# A Minibinder Meets a NIPSNAP Domain

An arginine stood out at this site. From one of the target's helices, it reached a tyrosine, a phenylalanine and the backbone of a glycine in the starting design, an 84-residue minibinder. The target was a bacterial NIPSNAP domain-containing protein.

Target sequence: MFYRKKTYQVKSEFVSTFNKHFNQNLLPTQIKHGSRLVGRWMTNDQDGLVEIFAIWEYDSYGSYVQIEEEVRGDRAHVKRVKDWYDRHGGRDYVISKQLVSVNDEEIYSTVER

Starting design: MEFDFSLADAEDYFELERALHELKEYIRRNYPPEVYKAANNALNKQLILGEFLGDKEEFKEFKERVERFVEEDLAKLLSKAEKR

Predicted structure:
């Protein structure tokens, strides 16, 4: 098993928009190409920031790479994501101003199977 | 460059991502936690800018952007900090 954890610190006013984008645009394409979402959660608002994180499960690192290549090759998906960014001020604006911090890391199970 | 890190051998996004992971680990081991946090955030944001770039020409341009970021902006951030 190969696990990834994606974590964002997101401005509170953007949380609803960002979660809607994930549920409508990102998740369906990930599932289509074989990604498995363990879960995605958010915290309470703390001083105008919300932490949002997701854990993804893959059979192996090789499976992760293959799935991500398929997602990147999904031209309808790539266009939807680009169009979404354009509607919200552009990719650079969203990433620099609305996503206060971003982390993406490999994580490991501590539970024996 | 002070830490002599090269991205030149990366031929796709995933090789670049792995190379940047090694750079993040170097910074984590050798710099204060606050410097690592800033560098890690900045490098992760660079990687997001390259998500869903589908062809070789887009990747080449993205890689050159990341190389300039590491050589200029990241190097400046690290030069202001003391190693541990």
């Amino acid at each position: 098993m190969f696990y990834r954890k994606k974590t964002y610190q997101v401005k509170s006013e953007f949380v609803s928009t960002f979660n809607k984008h994930f549920n409508q645009n990102l998740l369906p394409t990930q599932i289509k190409h074989g990604s498995r979402l363990v879960g995605r959660w958010m915290t309470n608002d703390q001083d105008g920031l919300v932490e949002i994180f997701a854990i993804w499960e893959y059979d192996s690192y090789g499976s992760y790479v293959q799935i991500e290549e398929e997602v990147r090759g999904d031209r309808a998906h790539v266009k939807r994501v680009k169009d979404w960014y354009d509607r919200h001020g552009g990719r650079d604006y969203v990433i620099s101003k609305q996503l206060v911090s971003v982390n993406d890391e490999e994580i490991y199970s501590t539970v024996e199977r | 460059m002070e830490f002599d890190f090269s991205l030149a051998d990366a031929e796709d996004y995933f090789e670049l991502e792995r190379a940047l992971h090694e750079l993040k680990e170097y910074i984590r081991r050798n710099y204060p936690p606050e410097v690592y946090k800033a560098a890690n955030n900045a490098l992760n944001k660079q990687l997001i800018l390259g998500e869903f770039l589908g062809d070789k020409e887009e990747f080449k341009e993205f890689k050159e952007r990341v190389e300039r970021f590491v050589e200029e902006d990241l190097a400046k951030l690290l030069s202001k900090a003391e190693k541990r």

That arginine was Arg72. Every structure and binding effect here was computed, and none was measured. Each step made one change to the incumbent, the best design up to that point.

## Around the target's Arg72

We began on the binder's first helix with F14Y, where Phe14 lay against the target's Tyr64, Val65 and Glu68. Predicted binding was essentially unchanged, and Phe14 stayed. Tyrosine kept those contacts, reached Glu69 and hydrogen-bonded to Arg72, so the shared ring probably did the useful work.

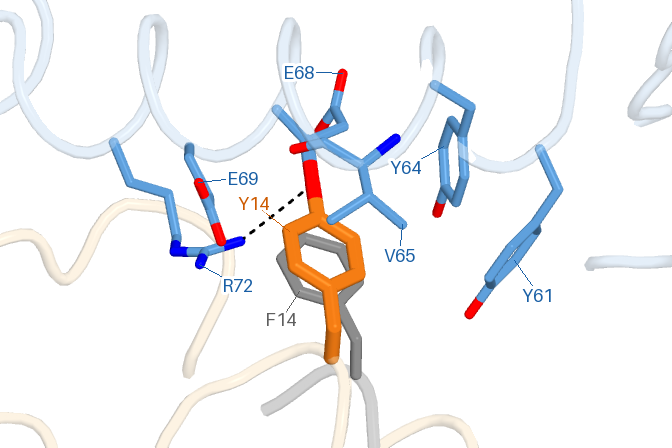
F14Y, with the old side chain in gray, the new one in orange, and target residues including Tyr64, Glu68 and Arg72 in blue. In every panel, a dashed line is a polar contact in that particular model; the description keeps to bonds found in a majority of the models.

Next, F52D replaced a loop phenylalanine that nestled among the target's Val71, Arg72, His77, Val78 and Val81. This design was predicted to bind better and became the incumbent. Asp52 hydrogen-bonded to His77, though it sat near the like charge of Glu68, and the backbone of binder Glu51 gained a bond to target Arg91. Perhaps losing the ring let the loop settle more comfortably.

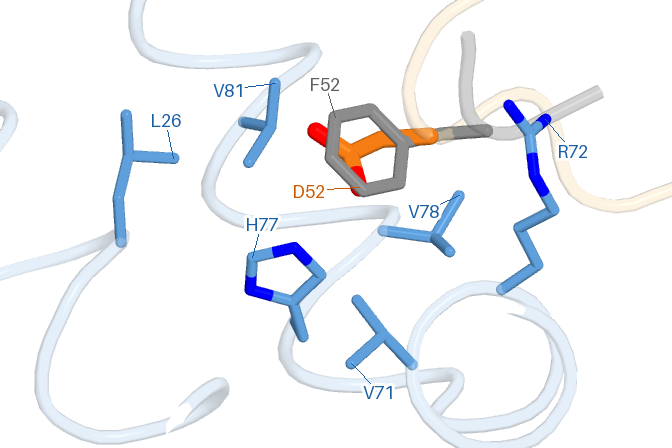
F52D beside the target's Val71, Arg72, His77, Val78 and Val81.

D52G then removed that side chain, along with its bond to target His77. The change was predicted to be neutral, and Asp52 remained. Glycine only grazed the target's Arg72 and Val78, suggesting that the earlier gain owed more to shedding phenylalanine than to adding aspartate.

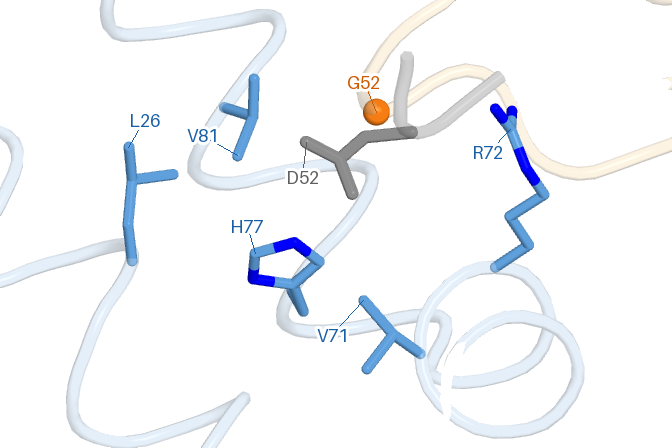
D52G with the target's Arg72, His77 and Val81.

## The second helix and its adjoining loop

The binder's Lys45 rested on target Ile95 and hydrogen-bonded to the backbone of Leu99 and Val100. With K45A, the modelled interaction got far weaker, and the change was dropped. The binder could not be placed reliably, plausibly because alanine had neither the reach nor the donor group for those bonds.

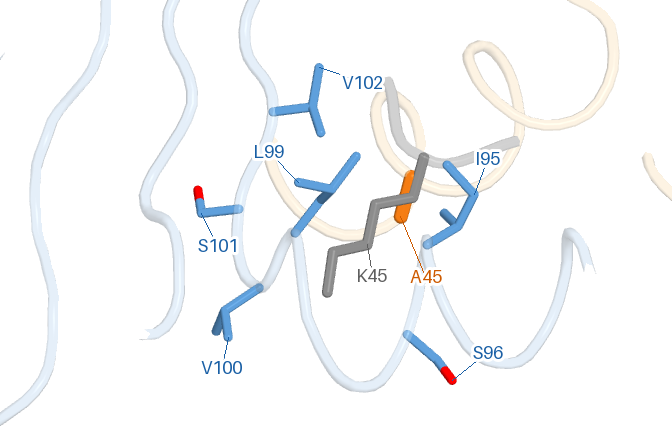
K45A opposite the target's Ile95, Leu99 and Val100.

Back in the loop, D52V put a branched hydrocarbon in place of the aspartate bonded to target His77. Predicted binding stayed about level, so the incumbent held. Valine found the target's Val78, Val81 and Lys82, and its backbone bonded to Arg91. Apparently, small residues of quite different chemistry could serve here.

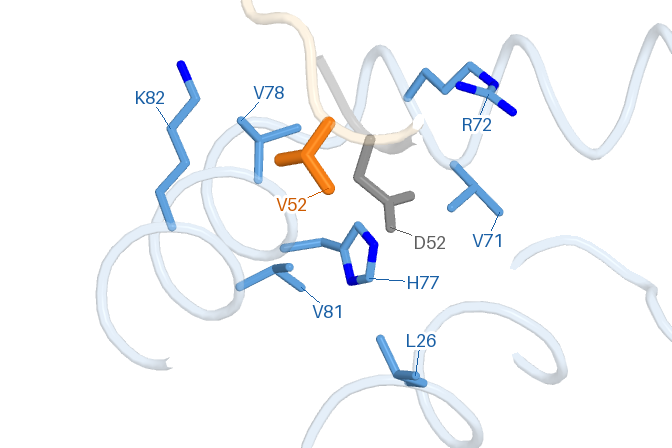
D52V among the target's His77, Val78, Val81 and Lys82.

L49I moved the branch point of a leucine that touched the target's Arg91, Asp92 and Ile95. This too was predicted to be neutral and was set aside. Isoleucine lost Asp92 but still covered Arg91 and Ile95, which seemed to be enough.

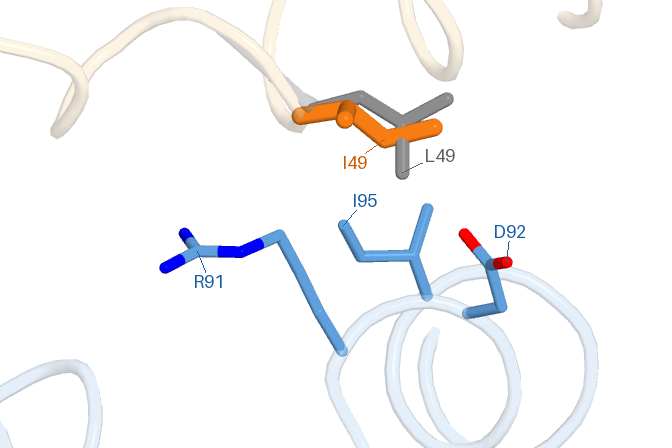
L49I next to the target's Arg91, Asp92 and Ile95.

What about N41K? The binder's Asn41 sat against target Ser101 and hydrogen-bonded to the backbone of Val102. Predicted binding was sharply reduced, and Asn41 stayed. No dependable arrangement emerged, but a long, charged side chain may have been unable to fit where a short amide met the strand.

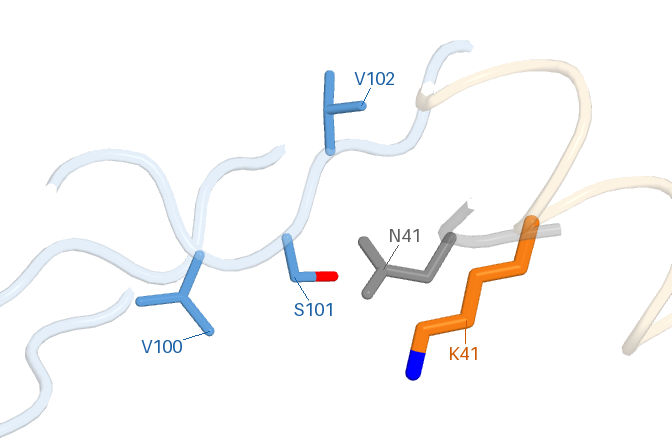
N41K along the target's Val100, Ser101 and Val102.

## Long side chains across the two helices

Y13D exchanged the binder's Tyr13, which leaned on target Arg72, for an acid. The variant was predicted to bind worse and was discarded. Its position on the target was uncertain. Aspartate might seem a natural partner for arginine, but its charge apparently could not replace the ring's broad surface.

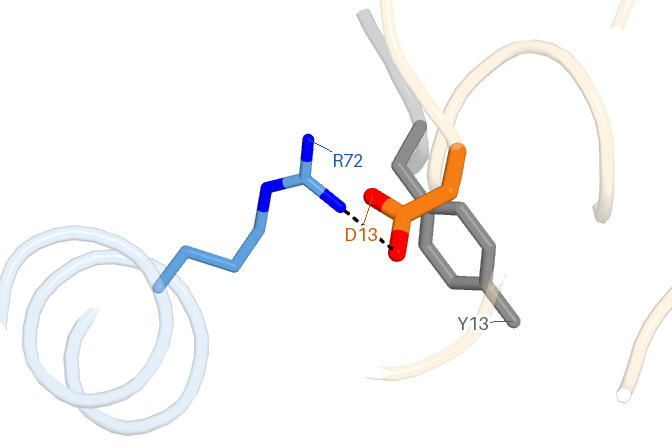
Y13D and the target's Arg72.

K45R kept the positive charge of the lysine that touched target Ile95 and bonded to the Leu99 and Val100 backbone. It was predicted to weaken binding, so lysine remained. Arginine made the same contacts, which left the loss unexplained, although its larger, flat tip may have fitted less well.

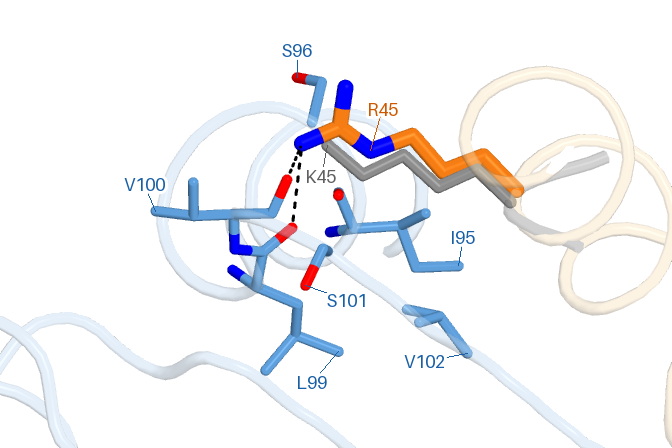
K45R facing the target's Ile95, Leu99 and Val100.

The same substitution on the first helix, K24R, altered a lysine that only brushed target Asp104. The change was predicted to be deleterious and was not kept. The complex could not be modelled with confidence, and so faint an original contact offered little explanation.

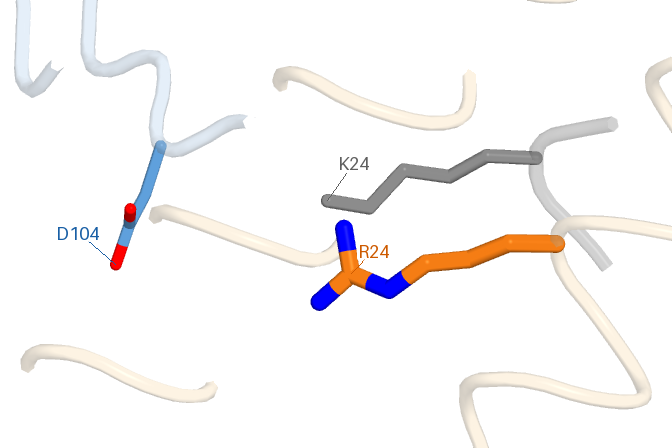
K24R near the target's Asp104.

## The loop after the second helix

G54D added an acidic side chain where the binder's Gly54 had just skimmed target Arg72 and Val78. Predicted binding improved, and the new incumbent carried both Asp52 and Asp54. Curiously, Asp54 had no lasting contact with the target. Elsewhere, binder Asn40 traded its bond with target Asn103 for one to the Asp104 backbone, and binder Lys45 regained a bond to the Ile95 backbone. Links from binder Gly50 to Arg72 and Glu51 to Lys6 disappeared. The benefit was probably indirect, through the way the binder was seated.

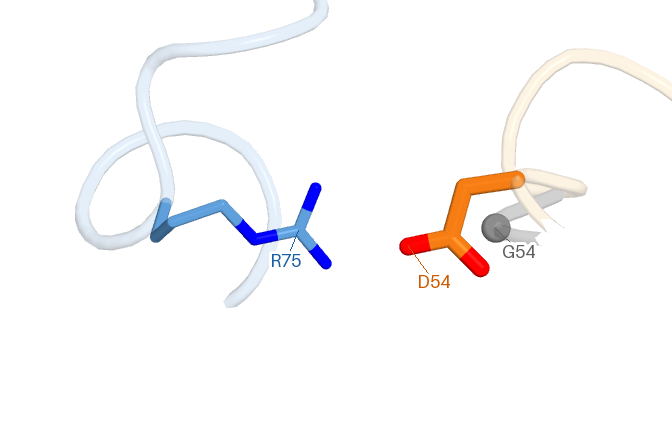
G54D with the target's Arg75, the old binder overlaid on the new pose.

In this incumbent, Asp52 formed a salt bridge with target Arg91, and the next step was D52W. The design was predicted to bind far worse and was rejected. Tryptophan lay against Arg91 without pairing with its charge, and the bonds just gained by binder Asn40 and Lys45 vanished. As with phenylalanine, a bulky ring here seemed to interfere with the wider fit.

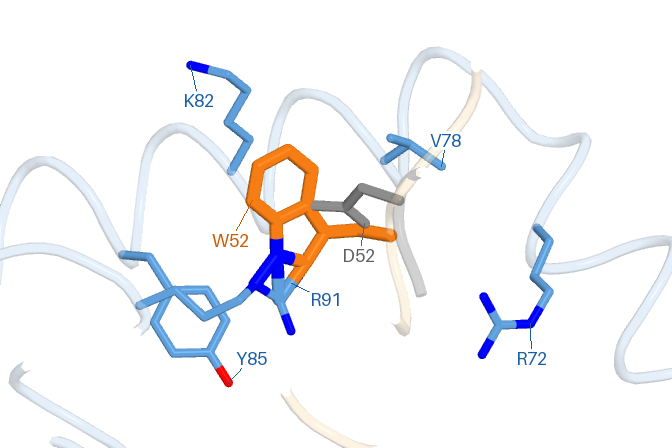
D52W amid the target's Val78, Lys82, Tyr85 and Arg91.

## From the target's strand to its arginines

N40A trimmed the asparagine that touched target Asn103 and bonded to the Asp104 backbone. The modelled interaction got weaker, and Asn40 was retained. Alanine made no persistent contact, and gains elsewhere, including a bond from binder Asn41 to the target's Val100 backbone, apparently did not make up for the amide.

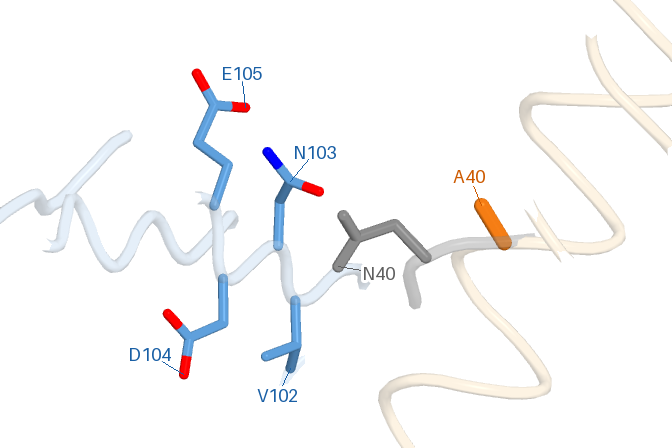
N40A alongside the target's Asn103, Asp104 and Glu105.

Y13F took only the hydroxyl from the tyrosine resting on target Arg72. Predicted binding was about the same, leaving Tyr13 in place. Phenylalanine also lay on Arg72, so the hydroxyl looked dispensable.

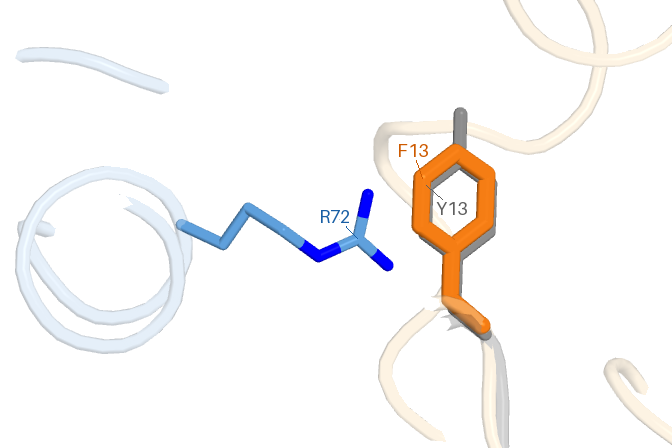
Y13F beside the target's Arg72.

Y13Q replaced that same ring on target Arg72 with a flexible amide. It was predicted to weaken binding greatly and went no further. The model gave no trustworthy placement. Taken together, the variants at this position pointed to a need for an aromatic face, which can pair with arginine through a cation–π interaction.

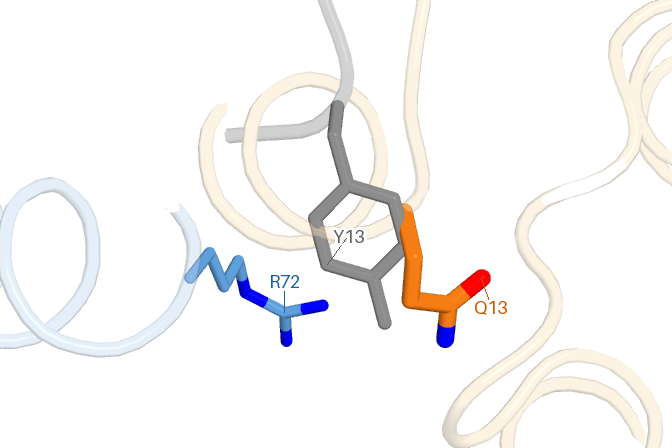
Y13Q with the target's Arg72.

At the end of the second helix, E51Y replaced a glutamate that formed a salt bridge with target Arg91 and bonded through its backbone to Arg72. Predicted binding was reduced, so Glu51 stayed. Tyrosine still touched Arg91, but both polar links were gone and the binder shifted, drawing its Phe14 away from target Glu68, Glu69 and Arg72. Glutamate had probably helped hold the binder in register.

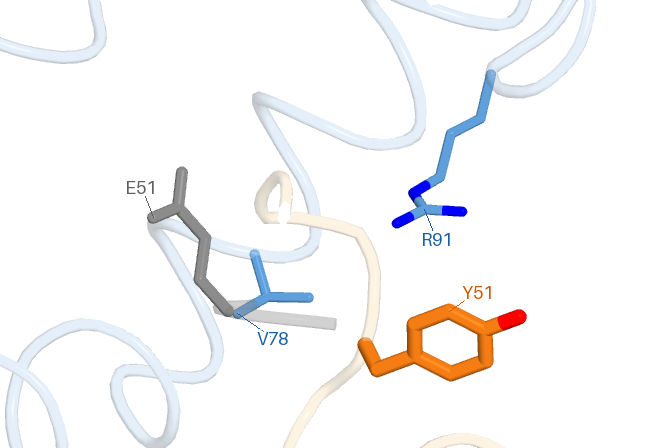
E51Y with the target's Val78 and Arg91, the old binder overlaid on the new pose.

N44S shortened a residue in the middle of that helix, where Asn44 hydrogen-bonded to the backbone of target Val102. The change was predicted to be strongly beneficial and was adopted. Serine gave up the bond and rested against Val102 instead. Binder Asn41 gained a backbone-to-backbone bond with Val102, Lys45 came into contact with that same valine, and Glu17 settled against target Tyr64. The smaller side chain likely let the helix lie closer to the strand.

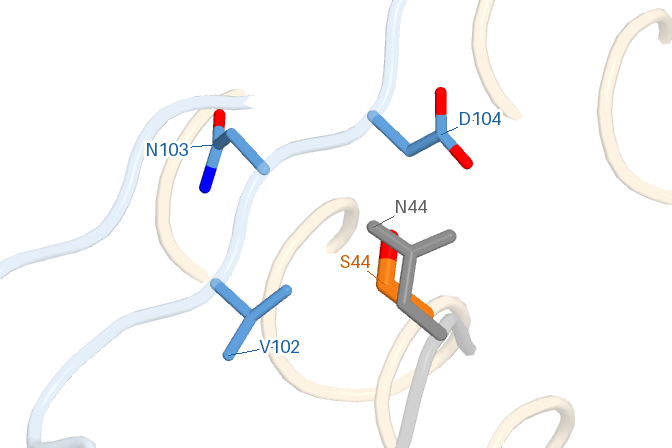
N44S opposite the target's Val102, Asn103 and Asp104.

## The whole interface

The best design overall carried F52D, G54D and N44S. It was predicted to bind far better than the starting design, and its interface was modelled with confidence.

Final design: MEFDFSLADAEDYFELERALHELKEYIRRNYPPEVYKAANNALSKQLILGEDLDDKEEFKEFKERVERFVEEDLAKLLSKAEKR

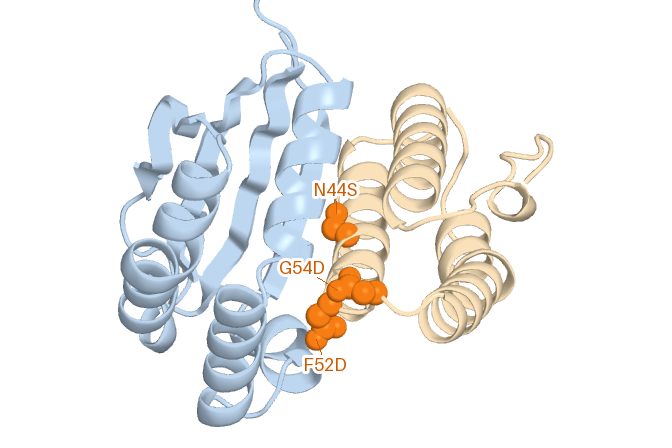
The final complex, with the target in pale blue, the binder in pale orange, and side chains that differ from the start as orange spheres.

So what did this target want? Along its surface from Leu99 to Asp104, the predictions favored a close-fitting helix that hydrogen-bonded to exposed backbone. On the binder, that meant asparagines at positions 40 and 41, a small serine at 44, and lysine at 45. Nearby, either leucine or isoleucine at 49 could cover target Ile95.

At the target's arginines, the predictions favored an aromatic ring at binder position 13 for Arg72 and glutamate at 51 for Arg91, with either phenylalanine or tyrosine at 14. The loop did best with a small residue at 52 and aspartate at 54. The changes to avoid, by these predictions, were large rings at 51 or 52, loss of the ring at 13, alanine at 40 or 45, lysine at 41, and arginine in place of lysine at 24 or 45.